The target was the coagulation factor 5/8 type protein from Treponema saccharophilum, possibly a single domain of it.

Target sequence: MSLNHEFVIVGDLNKSNWTNLTSDFFENKDTFEYVSVHDDYISYFADFISFFTMHNPCKNDDVEGLCYYGVTKIPNEKLSDIIKFLEHLLGIFTFAPDEIHLKGEYITEYSETPNAAGYYEDGHYEMLKISKEKMLKKLQSLINLFTKAKVEDKCIMHCGI

Starting minibinder sequence: SDLYDELGLNLDNTAYSREKLTKYFESAIERKGFEITEEVEKEIEEFVDLIIEYLKEYVESKR

This is the structural model for those sequences.
Amino acid sequence: MSLNHEFVIVGDLNKSNWTNLTSDFFENKDTFEYVSVHDDYISYFADFISFFTMHNPCKNDDVEGLCYYGVTKIPNEKLSDIIKFLEHLLGIFTFAPDEIHLKGEYITEYSETPNAAGYYEDGHYEMLKISKEKMLKKLQSLINLFTKAKVEDKCIMHCGI
Amino acid sequence: SDLYDELGLNLDNTAYSREKLTKYFESAIERKGFEITEEVEKEIEEFVDLIIEYLKEYVESKR
């Protein structure tokens, strides 16, 4: 069970090879060029990337953004635009605070003393803490990987969780 | 795209579409817990331009 999204340089990715290619990657990671991004970080750019049309090799059909639970092809011809997107996202997060907080799931907690409204039950949203430095490093690693794939006339295989 | 329709974008009215996209991304950035400064606003503006250009090309290819 993996909580990482994998972004892998591959020569081609299509309906006929996607299952073999994913199996080969996970069995032989050291033979591939890839960047692993923890799922916690993916949520920071999911809203932004969903405007881009990509390809689902399993269904052999277009998809908006990344297949969260599946495999996505980022074709070579889309890499220039995706790189520009990632560069702007990098610029935005350069101005973030050192710790970035993402509002997570709503959590209900019981208290031994009542809150100001007199209830023994209270709630709050979970706040995920993400290091700005780690986010910037991952964005730069993705930019570098995608740039290499573009220059080499290759595509990117995204493996979701 | 479905997101184009969900946001009510109209590529014939670029000013309206820029406003809708800008608000969308400002809200997304605020949910990530940091302030919309002048520098962040400039990056959002450039990113919105990229998206509008992408969408115009995509729509033209499908007509």

No binding measurements entered this work; every structure and effect described was computed.

The first design, I29L, raised predicted affinity and became the template. The starting binder had not settled into a reliable binding mode, whereas Leu29, in the binder's second helix, now rested against target Phe48 and Ile92. Leucine and isoleucine are the same size, so the gain probably came from shape, with leucine's more distant branch point better suited to these hydrophobic partners.

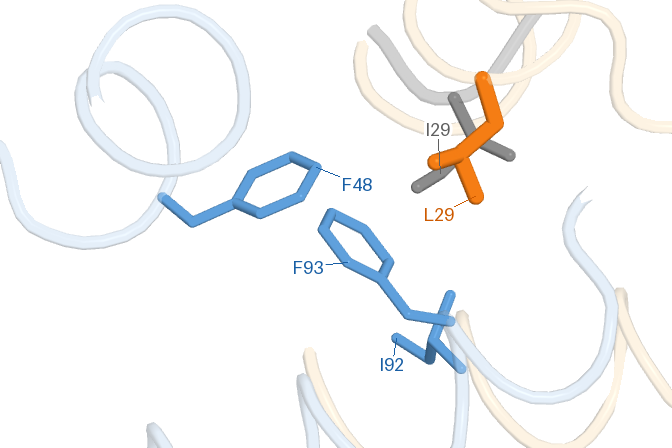
I29L is shown near target Phe48, Ile92 and Phe93, with the old side chain in gray, the new one in orange and target residues in blue. Throughout, dashed lines are the polar contacts of just the one model drawn; some don't hold up in repeat predictions, and the text doesn't count them.

E46G left predicted affinity essentially unchanged, and the template was kept. Binder position 46, in the third helix, only grazed target His88 as either glutamate or glycine. Contacts elsewhere were both gained and lost, and the glutamate side chain appeared to contribute little.

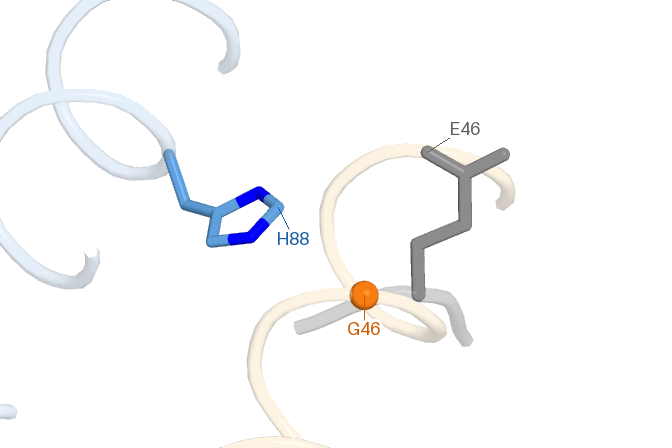
E46G is shown beside target His88.

E43H+F47M was favored by the calculation and became the template. In the binder's third helix, Glu43 had merely brushed target Ile92 and Phe95, whereas His43 hydrogen-bonded to target His88 and lay against Gly91 and Ile92. Binder Met47 kept the phenylalanine's contacts with target Phe85, His88 and Ile92 and exchanged Phe48 for Leu89. In the binder's second helix, Tyr24 engaged target Phe51 and the Asp47 backbone, and Ala28 reached target Phe48. A ring capable of hydrogen bonding and a flexible nonpolar chain both plausibly suited this helical surface, but their contributions were not separated.

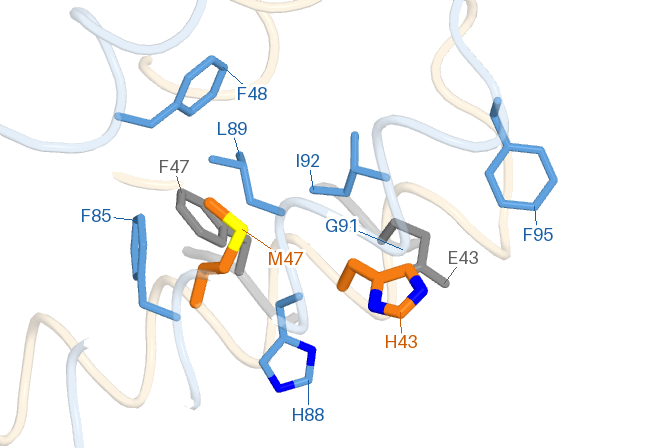
E43H+F47M is shown with target Phe48, Phe85, His88, Leu89, Gly91, Ile92 and Phe95.

With L7Y+L29A, predicted affinity fell sharply, and neither change was kept. Tyr7, in the binder's first helix, touched target Phe51 just as leucine had. Binder Ala29, however, no longer reached target Phe48 or Ile92, and nearby binder Lys32 and Phe34 lost their links to the target's Tyr44 backbone and Phe95, respectively. A gap at position 29 was the likelier cause, although a cost from the tyrosine could not be excluded.

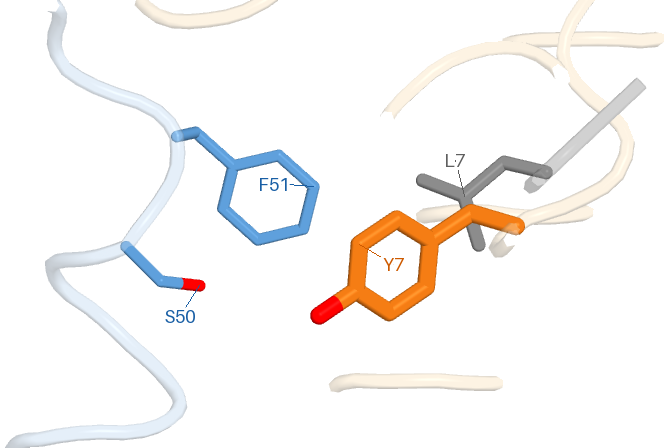
L7Y is shown near target Ser50 and Phe51.

L29V+V40A was predicted to impair binding severely and was discarded. Binder Val29 still met target Ile92 but fell short of Phe48, while Ala40, in the third helix, touched target Ile92 instead of Phe95. Binder Lys32 also let go of target Phe48 and the Tyr44 backbone. Shortening two nonpolar side chains probably left this region underfilled, consistent with a need for leucine's reach at position 29.

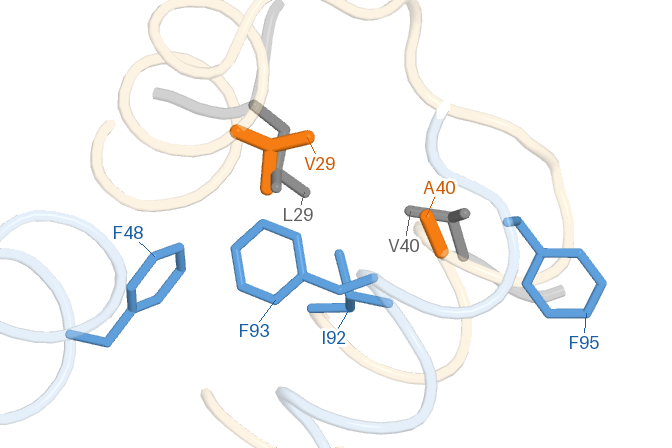
L29V+V40A is shown with target Phe48, Ile92, Phe93 and Phe95.

The calculation disfavored F25V+E46R, so the template stood. Phe25, in the binder's second helix, had spanned target Phe48, Phe51 and Phe85, and valine retained only Phe48. Binder Arg46 leaned on target His88 as the glutamate had. Given the earlier tolerance of glycine at position 46, removing a ring from the aromatic cluster was the more plausible source of the loss.

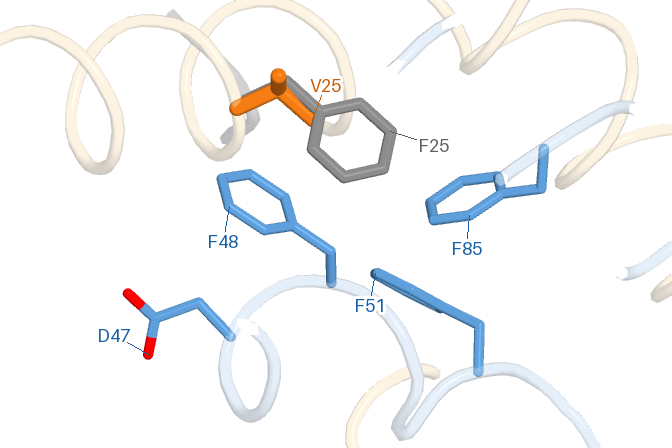
F25V is shown among target Asp47, Phe48, Phe51 and Phe85.

L3R+F25N caused a steep fall in predicted affinity and was not retained. No dependable complex was obtained, so new contacts could not be assigned. In the template, Leu3 of the binder's first helix and binder Phe25 had both covered target Phe51. A charged group and a small amide would be poor replacements on so nonpolar a surface, and either could have been responsible.

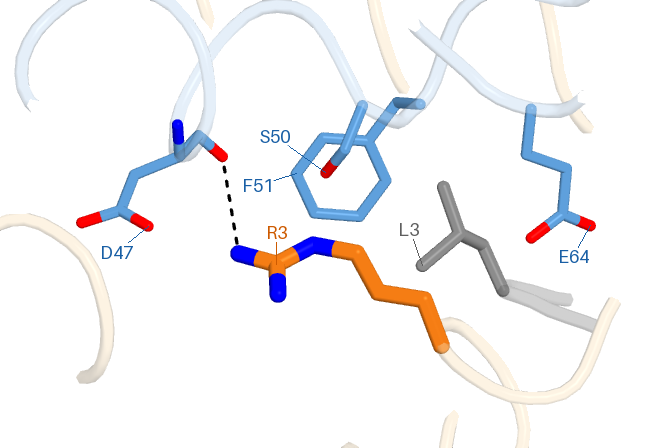
L3R is shown near target Asp47, Ser50, Phe51 and Glu64.

L3Y+H43N+I51T was strongly disfavored by the calculation and was likewise dropped, the binder's placement again being uncertain. The changes affected binder Leu3 on target Phe51, binder His43 on target His88, Gly91 and Ile92, and the third helix's Ile51 on target Phe51 and Phe85. Each new side chain either added a polar group at a hydrophobic contact or offered less surface, but no single one could be blamed.

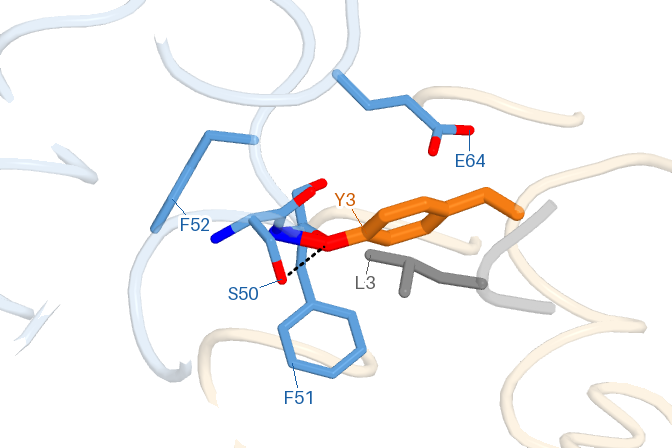
L3Y is shown with target Ser50, Phe51, Phe52 and Glu64.

Predicted affinity fell with S1Y+H43L, and the template was unchanged. The binder's N-terminal serine had hydrogen-bonded to target Glu64, which the tyrosine hardly reached. Binder Leu43 lay against target Ile92 and Phe95 but could not reproduce the histidine's hydrogen bond to target His88, and binder Met47 lost target His88 and Leu89. The result suggested that hydrophobicity alone was not enough at position 43, although the lost N-terminal bond may also have mattered.

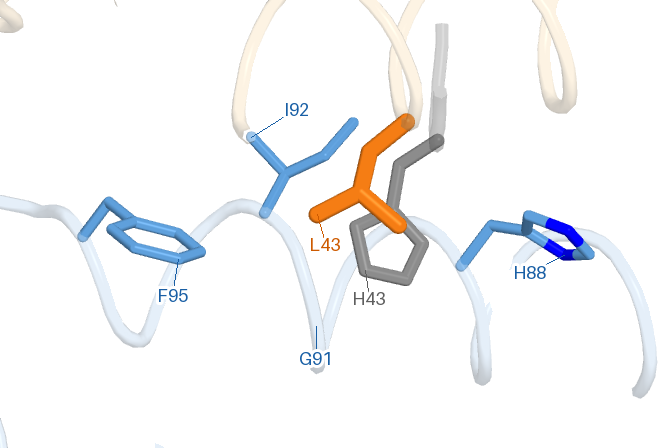
H43L is shown beside target His88, Gly91, Ile92 and Phe95.

Y24I+M47Q+I51L was predicted to impair binding greatly and was set aside. It yielded no trustworthy arrangement of the two proteins. Binder Tyr24 had bonded to the target's Asp47 backbone and shared target Phe51 with binder Ile51, while binder Met47 had sat among target Phe85, His88, Leu89 and Ile92. Placing an amide in that largely nonpolar site was one plausible penalty, alongside the loss of the tyrosine and the altered branching at position 51.

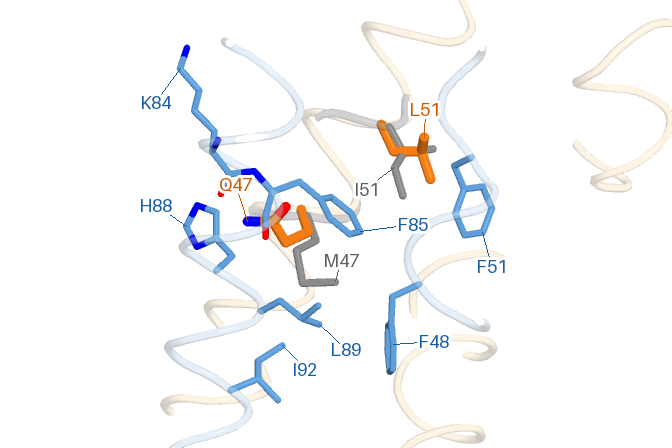
M47Q+I51L is overlaid on the template's pose, with target Phe48, Phe51, Lys84, Phe85, His88, Leu89 and Ile92.

I51A lowered predicted affinity and was not adopted. Binder Ile51 had bridged target Phe51 and Phe85, whereas alanine reached only Phe51. Binder Leu7, Leu21 and Tyr24 also lost contact with target Phe51, although binder Tyr54 gained it. This single change suggested that the isoleucine both filled space itself and helped organize its neighbors around the target's ring.

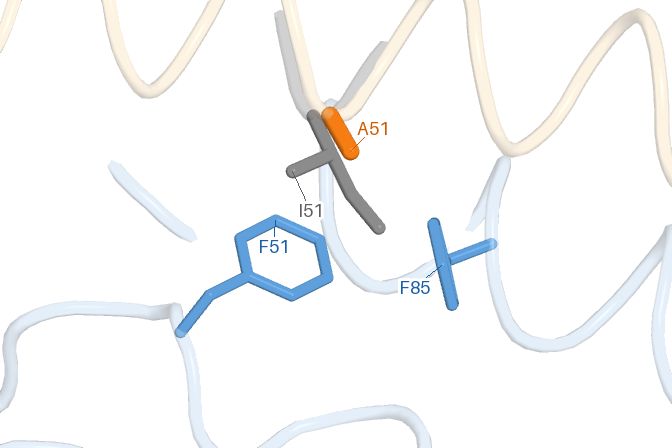
I51A is shown with target Phe51 and Phe85.

L29F+K62F made no clear difference to predicted affinity, so the template remained. Binder Phe29 kept target Phe48 and Ile92 and added Leu89, indicating room for a larger hydrophobic group. Near the binder's C-terminus, Phe62 gave up the lysine's salt bridge to target Asp62 and found no lasting partner. Binder Tyr24 and Lys32 also lost their hydrogen bonds to the target backbone. The two changes may have offset each other, or each may have mattered little.

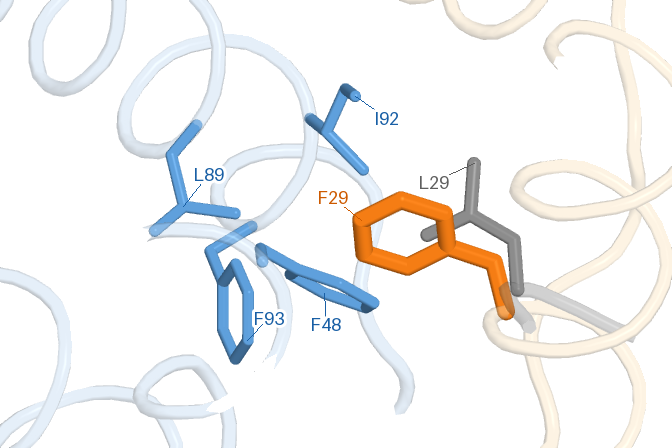
L29F is shown among target Phe48, Leu89, Ile92 and Phe93.

Y58R was neutral in the calculation and was not carried forward. Late in the binder's third helix, Tyr58 had rested on target Thr53, whereas arginine formed a salt bridge with target Glu64. At the same time, the bridge from binder Lys62 to target Asp62 disappeared. One ion pair was thus traded for another, with no evident net benefit.

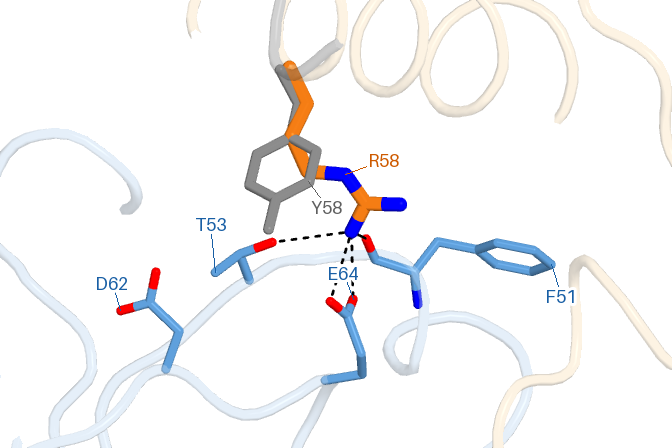
Y58R is shown near target Phe51, Thr53, Asp62 and Glu64.

L3M+L50I raised predicted affinity substantially and became the template. Binder Met3 stayed on target Phe51 and added a backbone hydrogen bond to target Glu64. In the third helix, binder Ile50 kept the leucine's contacts with target Lys84 and Phe85 and extended to Phe52 and Asp81. Both changes preserved nonpolar character, so the gain probably reflected a closer fit, though it could not be apportioned between them.

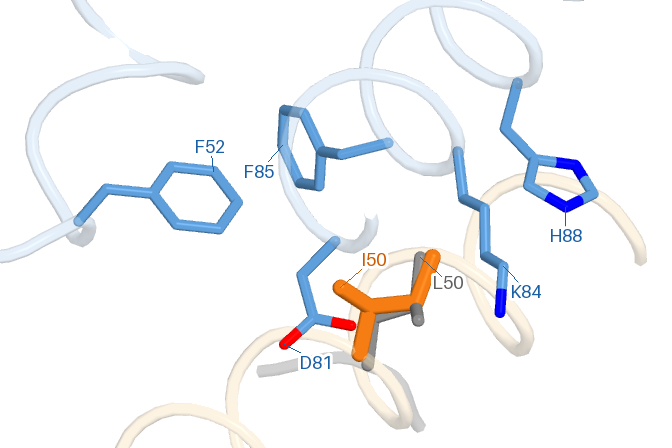
L50I is shown with target Phe52, Asp81, Lys84, Phe85 and His88.

K32W+E46S+I50M was predicted to impair binding and was not kept. At the end of the binder's second helix, Trp32 retained target Tyr44 and Phe48 and added Phe93 and Leu102, but lacked the lysine's hydrogen bond to the Tyr44 backbone. Binder Ser46 still touched target His88, while binder Met50 lost target Phe52. Binder Tyr24 and Phe25 also parted from target Asp47 and Phe51, respectively. The tryptophan's extra surface apparently did not compensate for these losses, and its bulk may have displaced the helix.

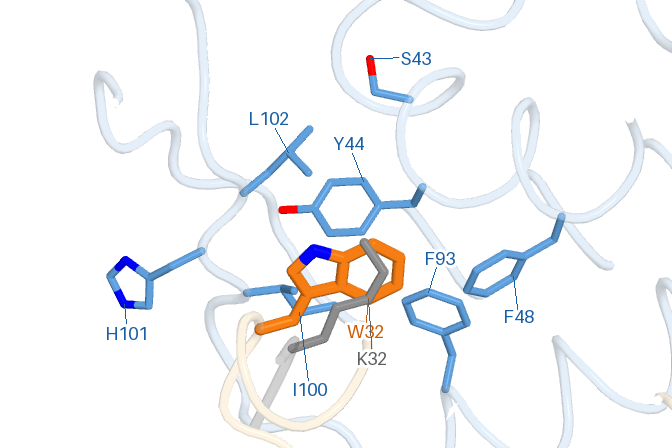
K32W is shown with target Ser43, Tyr44, Phe48, Phe93, Ile100, His101 and Leu102.

With H43N+M47E+Y54H, predicted affinity dropped steeply, and the design was abandoned. The binder could no longer be positioned with confidence. All three changes lay along its third helix, where His43 had bonded to target His88, Met47 had filled the neighboring hydrophobic site, and Tyr54 had contacted target Phe52, Thr53, Lys78 and Asp81. Burying a carboxylate at position 47 would be costly, in keeping with the earlier glutamine design, but neither design isolated that position.

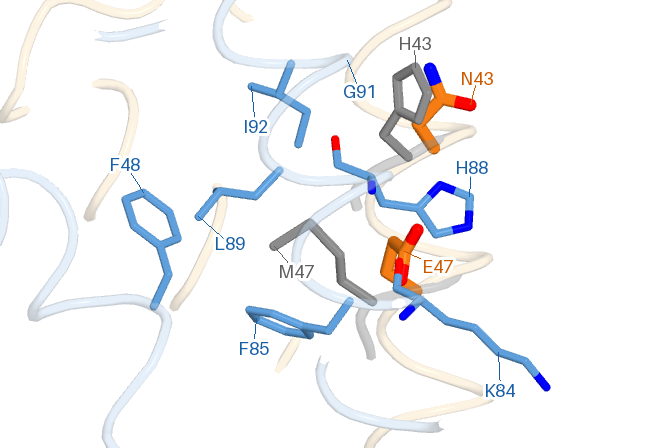
H43N+M47E is superimposed on the template's pose, with target Phe48, Lys84, Phe85, His88, Leu89, Gly91 and Ile92.

D2H+V48A+Y54Q was predicted to improve binding and became the template. Binder Asp2 had bonded to target Glu64 through its backbone, whereas His2 both hydrogen-bonded to and lay against that residue, with one fewer negative charge nearby. Binder position 48 had no persistent target contact as valine or alanine. Binder Gln54 gave up some of the tyrosine's packing but kept target Phe52 and the bond to the Thr53 backbone, adding hydrogen bonds to the target's Phe51 backbone and Lys78. A flexible amide that both donates and accepts hydrogen bonds plausibly suited this polar edge, although the changes were assessed only together.

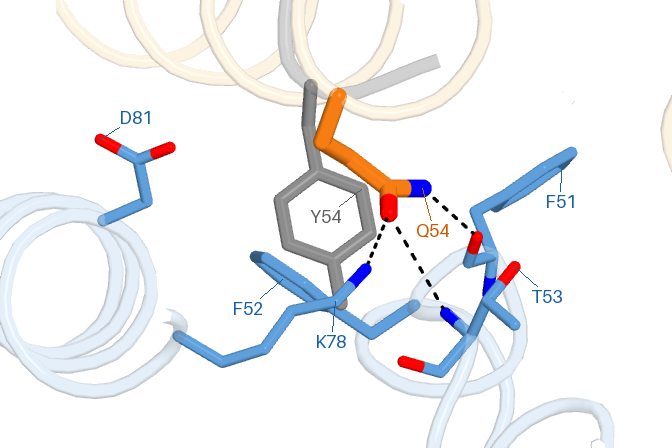
Y54Q is shown among target Phe51, Phe52, Thr53, Lys78 and Asp81.

The calculation disfavored A15P+I51A, leaving the template in place. Position 15, in the binder's second helix, stayed clear of the target as either residue. Binder Ala51 kept target Phe51 but lost Phe52 and Phe85, and binder Gln54 lost its bond to the target's Phe51 backbone. Because I51A alone had already lowered predicted affinity, it probably explained much of this decline, though proline may also have disturbed the helix.

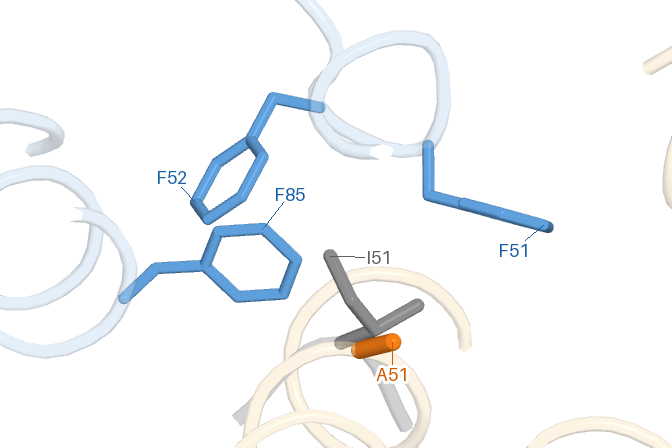
I51A is shown with target Phe51, Phe52 and Phe85.

The best design overall carried D2H+L3M+I29L+E43H+F47M+V48A+L50I+Y54Q. It was predicted to bind far better than the starting binder, with a confidently modelled interface.

Final sequence: SHMYDELGLNLDNTAYSREKLTKYFESALERKGFEITEEVEKHIEEMADIIIEQLKEYVESKR

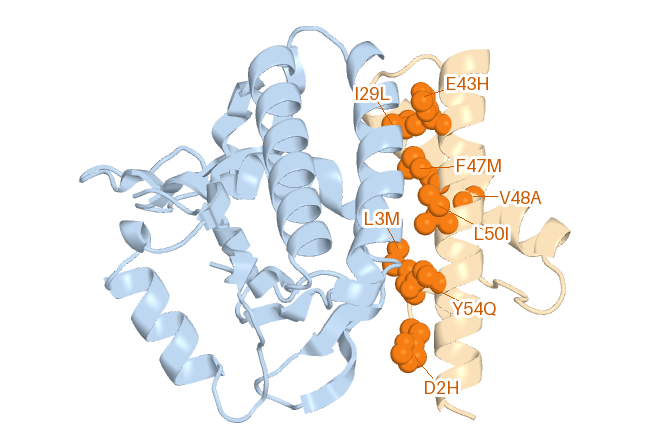
The final complex is shown with the target in pale blue, the binder in pale orange and side chains that differ from the start as orange spheres.

Overall, the predictions favored close nonpolar coverage of target Phe48, Phe51, Phe52, Phe85, Leu89 and Ile92. On the binder, this meant an aromatic ring at position 25, leucine at 29 (with phenylalanine apparently tolerated), methionine at 3 and 47, and isoleucine at 50 and 51. Binder Phe34 and Val40 extended the coverage to target Phe95. The evidence was most direct for positions 29 and 51, where single changes were examined.

Around this core, the favored designs placed hydrogen-bonding side chains: binder His43 at target His88, Gln54 at the target's Lys78 and nearby backbone, Lys32 at the target's Tyr44 backbone and Asp47, and His2 at target Glu64. Binder positions 46 and 58 appeared permissive, and trading peripheral salt bridges brought no predicted gain. The calculations argued against shortening binder residues 25, 29 or 51, introducing polar or charged groups at 3, 25 or 47, and exchanging the hydrogen bonds at 32 or 43 for hydrophobic bulk.